Client: The target is a bacterial HTH cro/C1-type domain-containing protein. Its site is a mostly helical surface with adjoining loops, and the binder is a nanobody.

Target sequence: MSKPEQDKLRKQFTRKLAIHLRSVREEKGLTQEDLAFKAGINTAYYSHLERGVYSPTMFVIWKIAEALKIDLENFMKGFDY

Starting nanobody: QVQLQESGGGLVQAGGSLRLSCAASGTLYNITGMGWYRQAPGKERELVAGITNGGSPVYADSVKGRFTISRDNAKNTVYLQMNSLKPEDTAVYYCAVQQYGRGGGYGLEEYWGQGTQVTVSS

Structure prediction before any mutation:
């Protein structure tokens, strides 16, 4: 896979994850600030996650799931990738 | 086994100031954040201000520029300086502390204070 093709795939995945993060947060009725605070994550960084700027680590995803009070399995079930 | 001691609420005129404080004690392993939530009658509890272990404060839009959160790590105490108070700031204010447990119980734990009434008269 060429570097341009890999970058395109990464951006596509990251955008889908950002949409899912926003969907789950809104379903739980949390603001970005409230979720970031509960997860112990920088609010600017969390905002970038929902805009598809960064692919988070699984550790970051676990912290977000813990703050949403759902397990990773249920978080991932709704992820349309 | 975390105890939260809140103080500083009360009755104040619009435009006035109050300072809330909350001291955490007990089994403190890995505090990730301390902050303040409020709940007005008939409304859901909402985040007012929080400060994480990284030291970056967050604020609700409705209080930005008027409220300042700060933390004394040596005392495990969080403060909320509330200036330019408005009647719509009237609520019960709750201290919140978050930490991860240790060992096999390492999930995120949340602890809440009893709440302190803040009443802002016009």
């Amino acid at each position: 896979m060429s570097k341009p093709e890999q970058d395109k795939l990464r951006k596509q995945f990251t955008r889908k994850l950002a949409i899912h993060l926003r969907s789950v947060r809104e379903e739980k009725g949390l603001t970005q600030e409230d979720l970031a605070f509960k997860a112990g994550i920088n609010t600017a960084y969390y905002s970038h996650l929902e805009r598809g700027v960064y692919s988070p680590t699984m550790f970051v995803i676990w912290k977000i799931a813990e703050a949403l009070k759902i397990d990773l399995e249920n978080f991932m079930k709704g992820f349309d990738y | 086994q975390v105890q939260l001691q809140e103080s500083g609420g009360g009755l104040v005129q619009a435009g006035g100031s109050l300072r809330l404080s909350c001291a955490a004690s007990g089994t403190l392993y890995n505090i990730t954040g301390m902050g303040w939530y409020r709940q007005a009658p008939g409304k859901e509890r909402e985040l007012v201000a929080g400060i994480t272990n990284g030291g970056s404060p967050v604020y609700a839009d409705s209080v930005k520029g008027r409220f300042t959160i700060s933390r004394d790590n040596a005392k495990n105490t969080v403060y909320l300086q509330m200036n330019s108070l408005k009647p719509e700031d009237t609520a019960v204010y709750y201290c919140a502390v978050q930490q991860y447990g240790r060992g096999g119980g390492y999930g995120l734990e949340e602890y809440w204070g009893q709440g302190t009434q803040v009443t802002v008269s016009s």

Consultant: Every verdict here rests on computed structures and their interfaces, with nothing measured. Numbering is sequential along each chain, not an antibody scheme.

Initially, the nanobody's framework residues Y37, L47 and V58 gather around target F37, and Y37 hydrogen-bonds to target D34 and K38. In CDR3, L108 lies against target E66 and A67, while E110 forms salt bridges with target K38 and K69. Each variant is compared with the parent sequence, the best design so far.

Client: What does G33I/I51L/S56F do? G33 in CDR1 and I51 in CDR2 graze target F37, while S56 in CDR2 has no stable contact.

Consultant: It ranks far worse, and the complex cannot be placed reliably. A branched side chain replacing glycine may crowd target F37, though the three mutations cannot be separated.

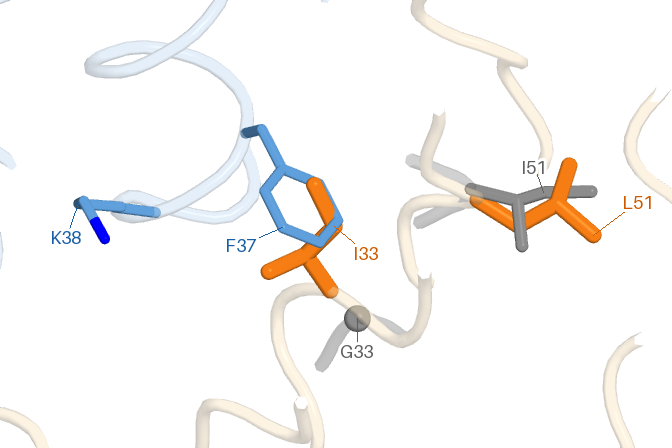
G33I/I51L overlaid on the parent pose near target F37 and K38, with old side chains gray, new ones orange and target residues blue. Each close-up shows one of several predicted models, with close polar atoms joined by dashes; the text counts only contacts that most of the models share.

Client: And Q98L/Y100R/Y106R/G107F, all in CDR3? Q98 rests on target F37 and K38, and Y100 on target W62. Y106 and G107 only brush target W62 and E66, respectively.

Consultant: This comes out ahead in the prediction and becomes the parent sequence. L98 keeps the same partners, R100 forms a salt bridge with target E66, R106 grazes that glutamate, and F107 lies against target K69 and I70. L108 trades a backbone hydrogen bond to target E66 for one to K69, and Y37 loses its bond to target K38. Added nonpolar packing and charge pairing probably help together.

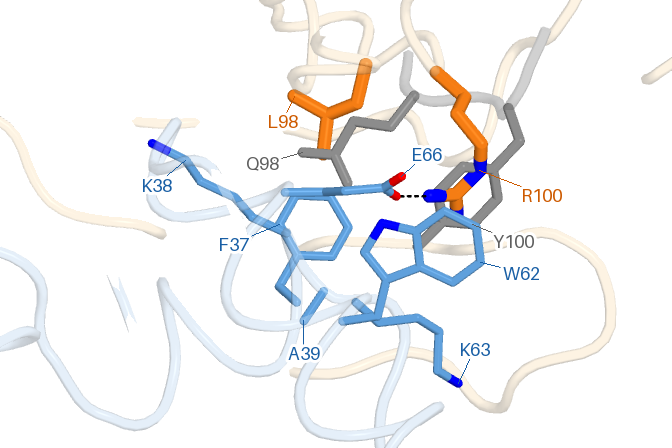
Q98L/Y100R with target F37, K38, W62 and E66.

Client: What about L98Q/F107G? It restores two original residues, replacing the leucine on target F37 and K38 and the ring on target K69 and I70.

Consultant: That ranks worse, with no dependable binding arrangement. The arginines alone seem insufficient, so L98, F107 or both likely contribute.

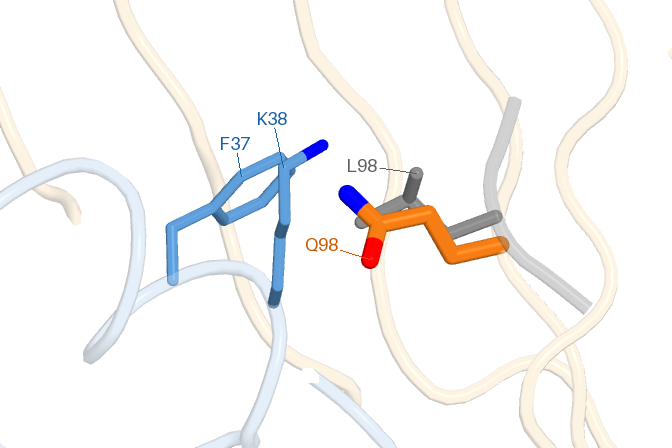
L98Q beside target F37 and K38.

Client: How does R106D/L108V fare? R106 skims target E66, while L108 contacts target K38 and A67 and makes backbone hydrogen bonds with target E66 and K69.

Consultant: It ranks about level, so the parent sequence stays. D106 still skims target E66, and V108 keeps both bonds while touching target E66 and A67. The charge at 106 appears to matter little here, and backbone bonds can survive a smaller side chain.

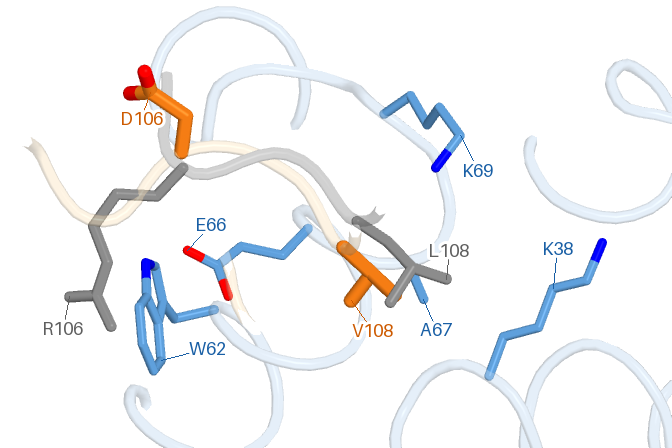
R106D/L108V with target K38, E66, A67 and K69.

Client: Take G33L/G50L/L98F/R100F. G33 and CDR2's G50 lightly touch target F37, L98 meets target F37 and K38, and R100 pairs with target E66.

Consultant: The variant falls far behind in the prediction, its placement uncertain. Phenylalanine cannot replace the salt bridge, and the added leucines may fill space that target F37 needs.

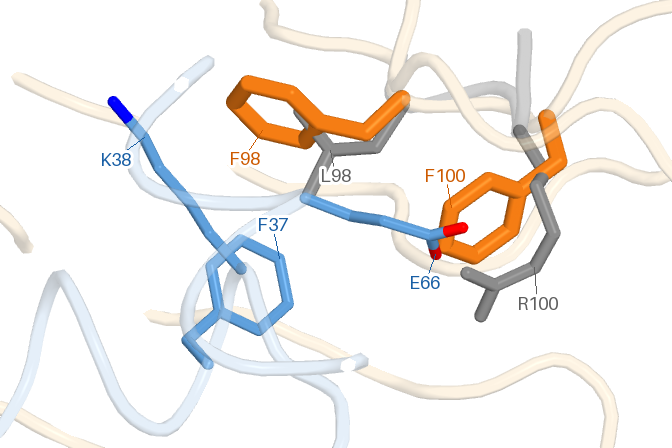
L98F/R100F overlaid on the parent pose near target F37, K38 and E66.

Client: What happens with T52M/L98F/R106H? T52 in CDR2 sits against target F37, L98 against target F37 and K38, and R106 just reaches target E66.

Consultant: The ranking is essentially unchanged, and these mutations are not kept. M52 touches target F37 and G40, while F98 and H106 retain their predecessors' partners. Position 98 evidently can hold a ring, which suggests that the previous variant suffers from its other mutations.

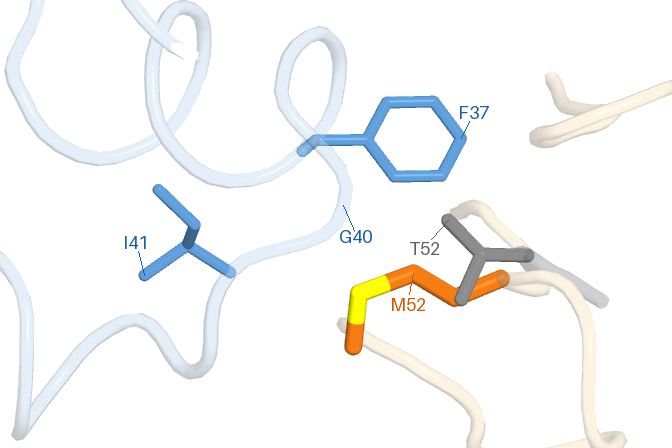
T52M with target F37, G40 and I41.

Client: And L98E/R106F/F107G? L98 covers target F37 and K38, R106 borders target E66, and F107 covers target K69 and I70.

Consultant: It ranks far worse and yields no trustworthy complex. Glycine removes the ring's packing, and burying a carboxylate beside target F37 may be costly even with a lysine nearby.

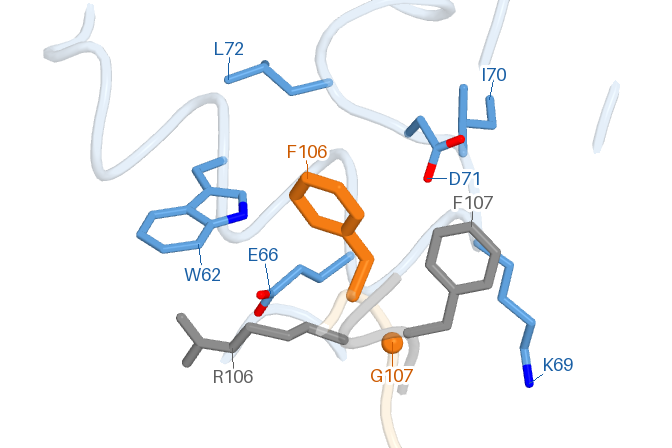
R106F/F107G overlaid on the parent pose near target E66, K69, I70 and D71.

Client: How about F107E/E110D? F107 leans on target K69 and I70, and E110 bridges to target K38 and K69.

Consultant: This one comes out behind, without a reliable placement. Aspartate keeps the charge but may be too short to reach both lysines, while glutamate at 107 offers less nonpolar surface. Either could be responsible.

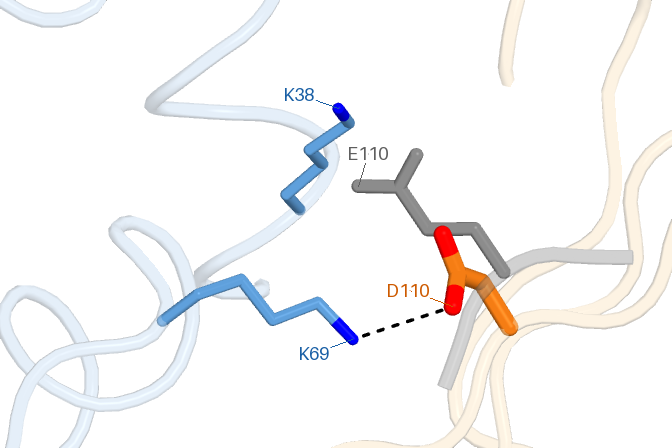
E110D with target K38 and K69.

Client: Consider M34F/G50L/I51L/F107I. M34 in CDR1, G50 and I51 all brush target F37, and F107 contacts target K69 and I70.

Consultant: The prediction puts it far behind and leaves the docking unresolved. Extra bulk near target F37 could obstruct the fit or disturb the nanobody's fold, and isoleucine may substitute poorly for a flat ring.

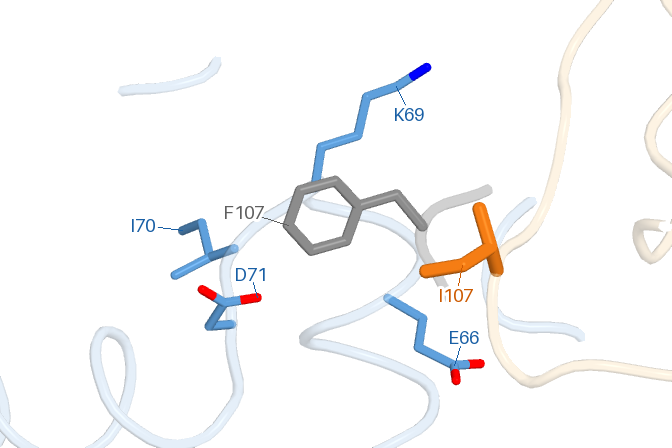
F107I overlaid on the parent pose near target E66, K69, I70 and D71.

Client: What of T32I/S56D/G101P, one mutation in each CDR? None of the old residues touches the target consistently.

Consultant: It ranks better and becomes the parent sequence. I32 lightly meets target F37 through G40, P101 rests on target E66, and D56 has no stable partner. R106 now forms a salt bridge with target D71, although L108 loses its bond to target K69. Proline may stiffen CDR3 in a useful shape, but its effect is not isolated.

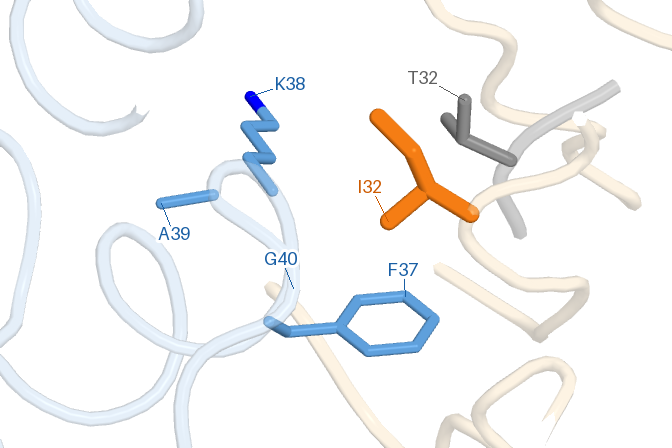
T32I with target F37, K38, A39 and G40.

Client: How does G50D/L98S/F107Y/L108A compare? G50 grazes target F37, and L98 meets target F37 and K38. F107 spans target K69, I70 and D71, while L108 touches target K38 and A67 and bonds to the backbone of target E66.

Consultant: It ranks far worse, with no clear binding mode. Serine and alanine probably give up packing around target K38, and aspartate would put a charge beside target F37. Tyrosine's own effect remains unknown.

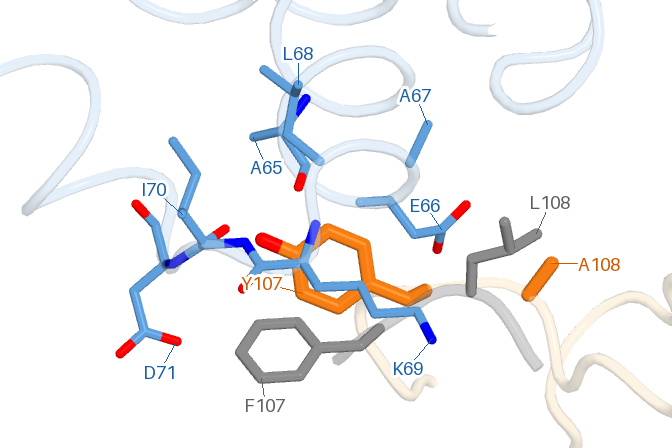
F107Y/L108A overlaid on the parent pose near target E66, A67, K69 and I70.

Client: And G50A/R100S/E110D? G50 borders target F37, R100 pairs with target E66, and E110 with target K38 and K69.

Consultant: That comes out far behind, and its position on the target is uncertain. Serine cannot make the salt bridge at 100, and aspartate may strain those at 110, so alanine at 50 need not be the cause.

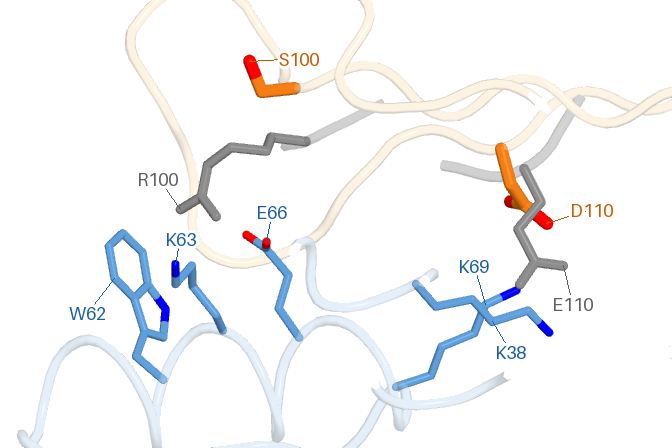
R100S/E110D overlaid on the parent pose near target K38, W62, E66 and K69.

Client: What does P57V/L108I do? P57 in CDR2 has no regular contact. L108 lies on target K38 and A67, with a backbone bond to target E66.

Consultant: It comes out ahead, and both mutations enter the parent sequence. I108 keeps those contacts and adds packing against target E66, while framework Y37 gains contact with target F37. Isoleucine's branching may fit this surface more closely. V57 has no stable partner, but an indirect contribution is possible.

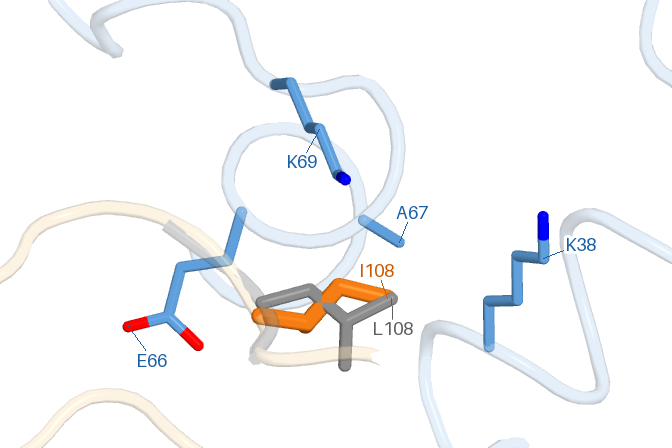
L108I with target K38, E66, A67 and K69.

Client: What about D56S/F107N? D56 now just reaches target N42, and F107 lies along target K69, I70 and D71.

Consultant: The pair ranks far worse, giving no reliable complex. Since earlier parent sequences tolerate S56, the likelier cause is exchanging the broad ring at 107 for a small polar amide.

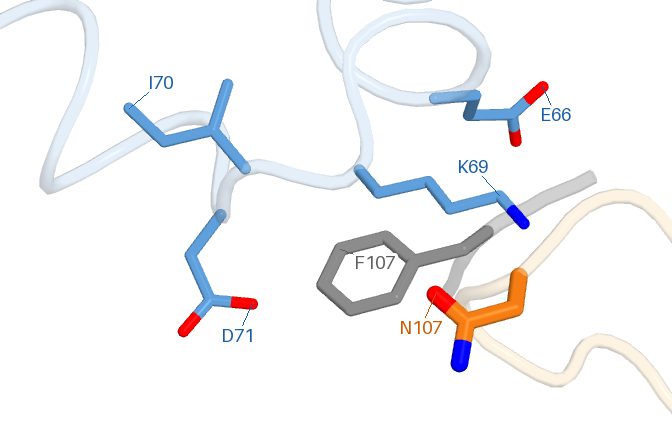
F107N overlaid on the parent pose near target E66, K69, I70 and D71.

Client: Take I51T/R100E/R106K/F107L. I51 skims target F37, and R100 touches target W62 and pairs with target E66. R106 pairs with target D71, and F107 covers target K69 through D71.

Consultant: It lands far behind in the prediction. T51 still skims target F37, but E100 has no stable contact, K106 merely brushes target E66, and L107 shifts onto target F59, W62, K63 and E66. Both arginine salt bridges are gone. Repulsion between E100 and target E66 may help displace the loop, and the new contacts apparently do not compensate.

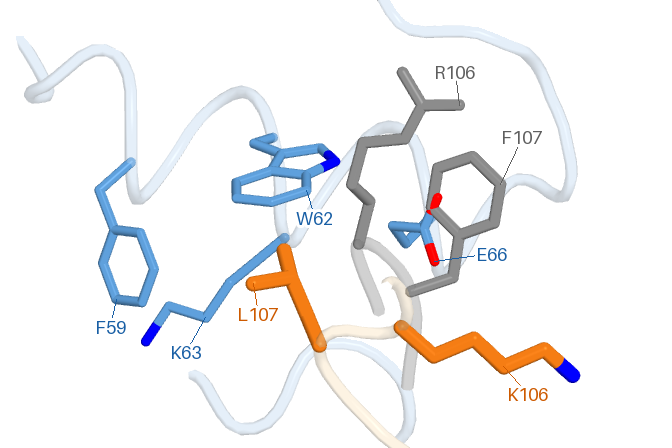
R106K/F107L near target F59, W62, K63 and E66, with the parent overlaid on the variant's pose.

Client: How does G50F/L98V/F107D fare? G50 is at the edge of target F37, L98 on target F37 and K38, and F107 on target K69 through D71.

Consultant: This ranks far worse and cannot be positioned with confidence. Aspartate could both lose packing and repel target D71, while a ring at 50 may collide with target F37.

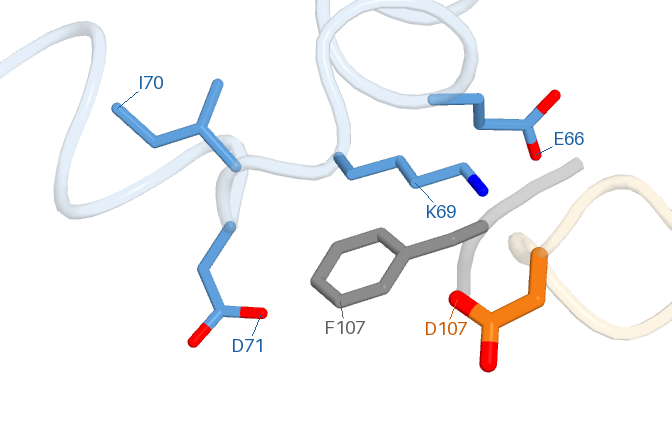
F107D overlaid on the parent pose near target E66, K69, I70 and D71.

Client: And G33S/G35P/I108R? Both CDR1 glycines graze target F37. I108 rests on target K38, E66 and A67, with its backbone bond to that glutamate.

Consultant: Far behind again, with the docking unsettled. Arginine would bring positive charge close to target K38 and K69, and proline may distort the nanobody's strand near target F37.

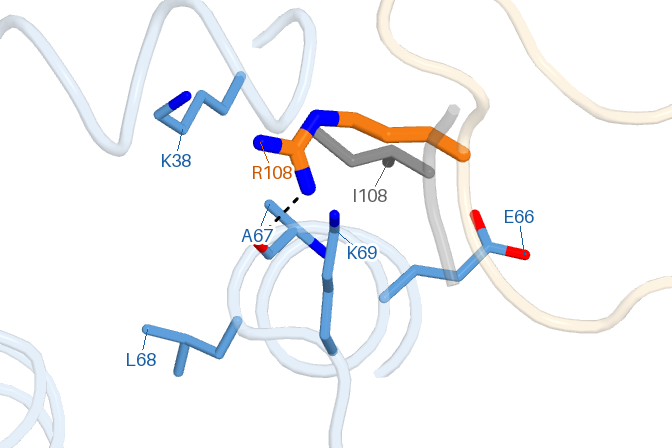
I108R near target K38, E66, A67 and K69.

Client: What happens with G50Y/L98Y/F107H/E110W? G50 brushes target F37, L98 meets target F37 and K38, F107 spans target K69 through D71, and E110 pairs with target K38 and K69.

Consultant: It ranks far worse, and no convincing arrangement emerges. Tryptophan removes the charge that complements the lysines, and two tyrosines probably overcrowd target F37.

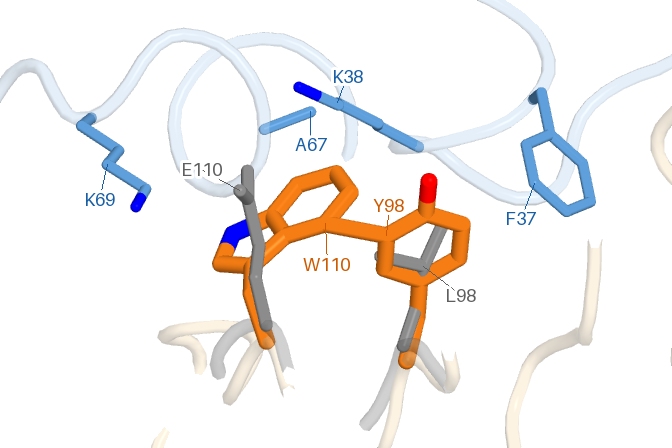
L98Y/E110W overlaid on the parent pose near target F37, K38, A67 and K69.

Client: Which design is best overall?

Consultant: The one carrying T32I/S56D/P57V/Q98L/Y100R/G101P/Y106R/G107F/L108I. It ranks far better than the start, with moderate confidence in its predicted interface.

Final sequence: QVQLQESGGGLVQAGGSLRLSCAASGTLYNIIGMGWYRQAPGKERELVAGITNGGDVVYADSVKGRFTISRDNAKNTVYLQMNSLKPEDTAVYYCAVLQRPRGGGRFIEEYWGQGTQVTVSS

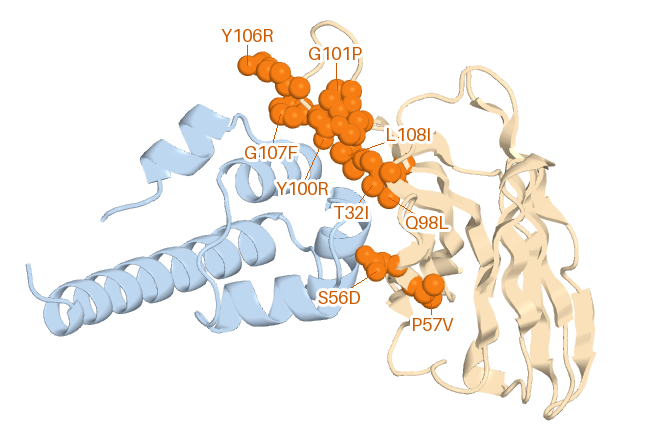
The final complex, with the target pale blue, the nanobody pale orange and side chains that differ from the start as orange spheres.

Client: So what does this target want from a binder?

Consultant: The predictions favor surrounding target F37 with uncharged side chains, here the nanobody's Y37, L47, T52, V58 and L98, with phenylalanine also tolerated at 98. They favor phenylalanine at 107 along target K69 through D71, and an aliphatic residue at 108 whose backbone bonds to target E66, which P101 also touches. Complementary charges complete the interface: R100 for target E66, E110 for target K38 and K69, and R106 for target D71, although 106 is permissive before that bridge forms.

Because every variant combines mutations, the cautions are inferences. The predictions argue against replacing the glycines at 33, 35 and 50 beside target F37, making 98 polar, giving up F107, putting positive charge at 108, or shortening or removing the charged side chains at 100 and 110.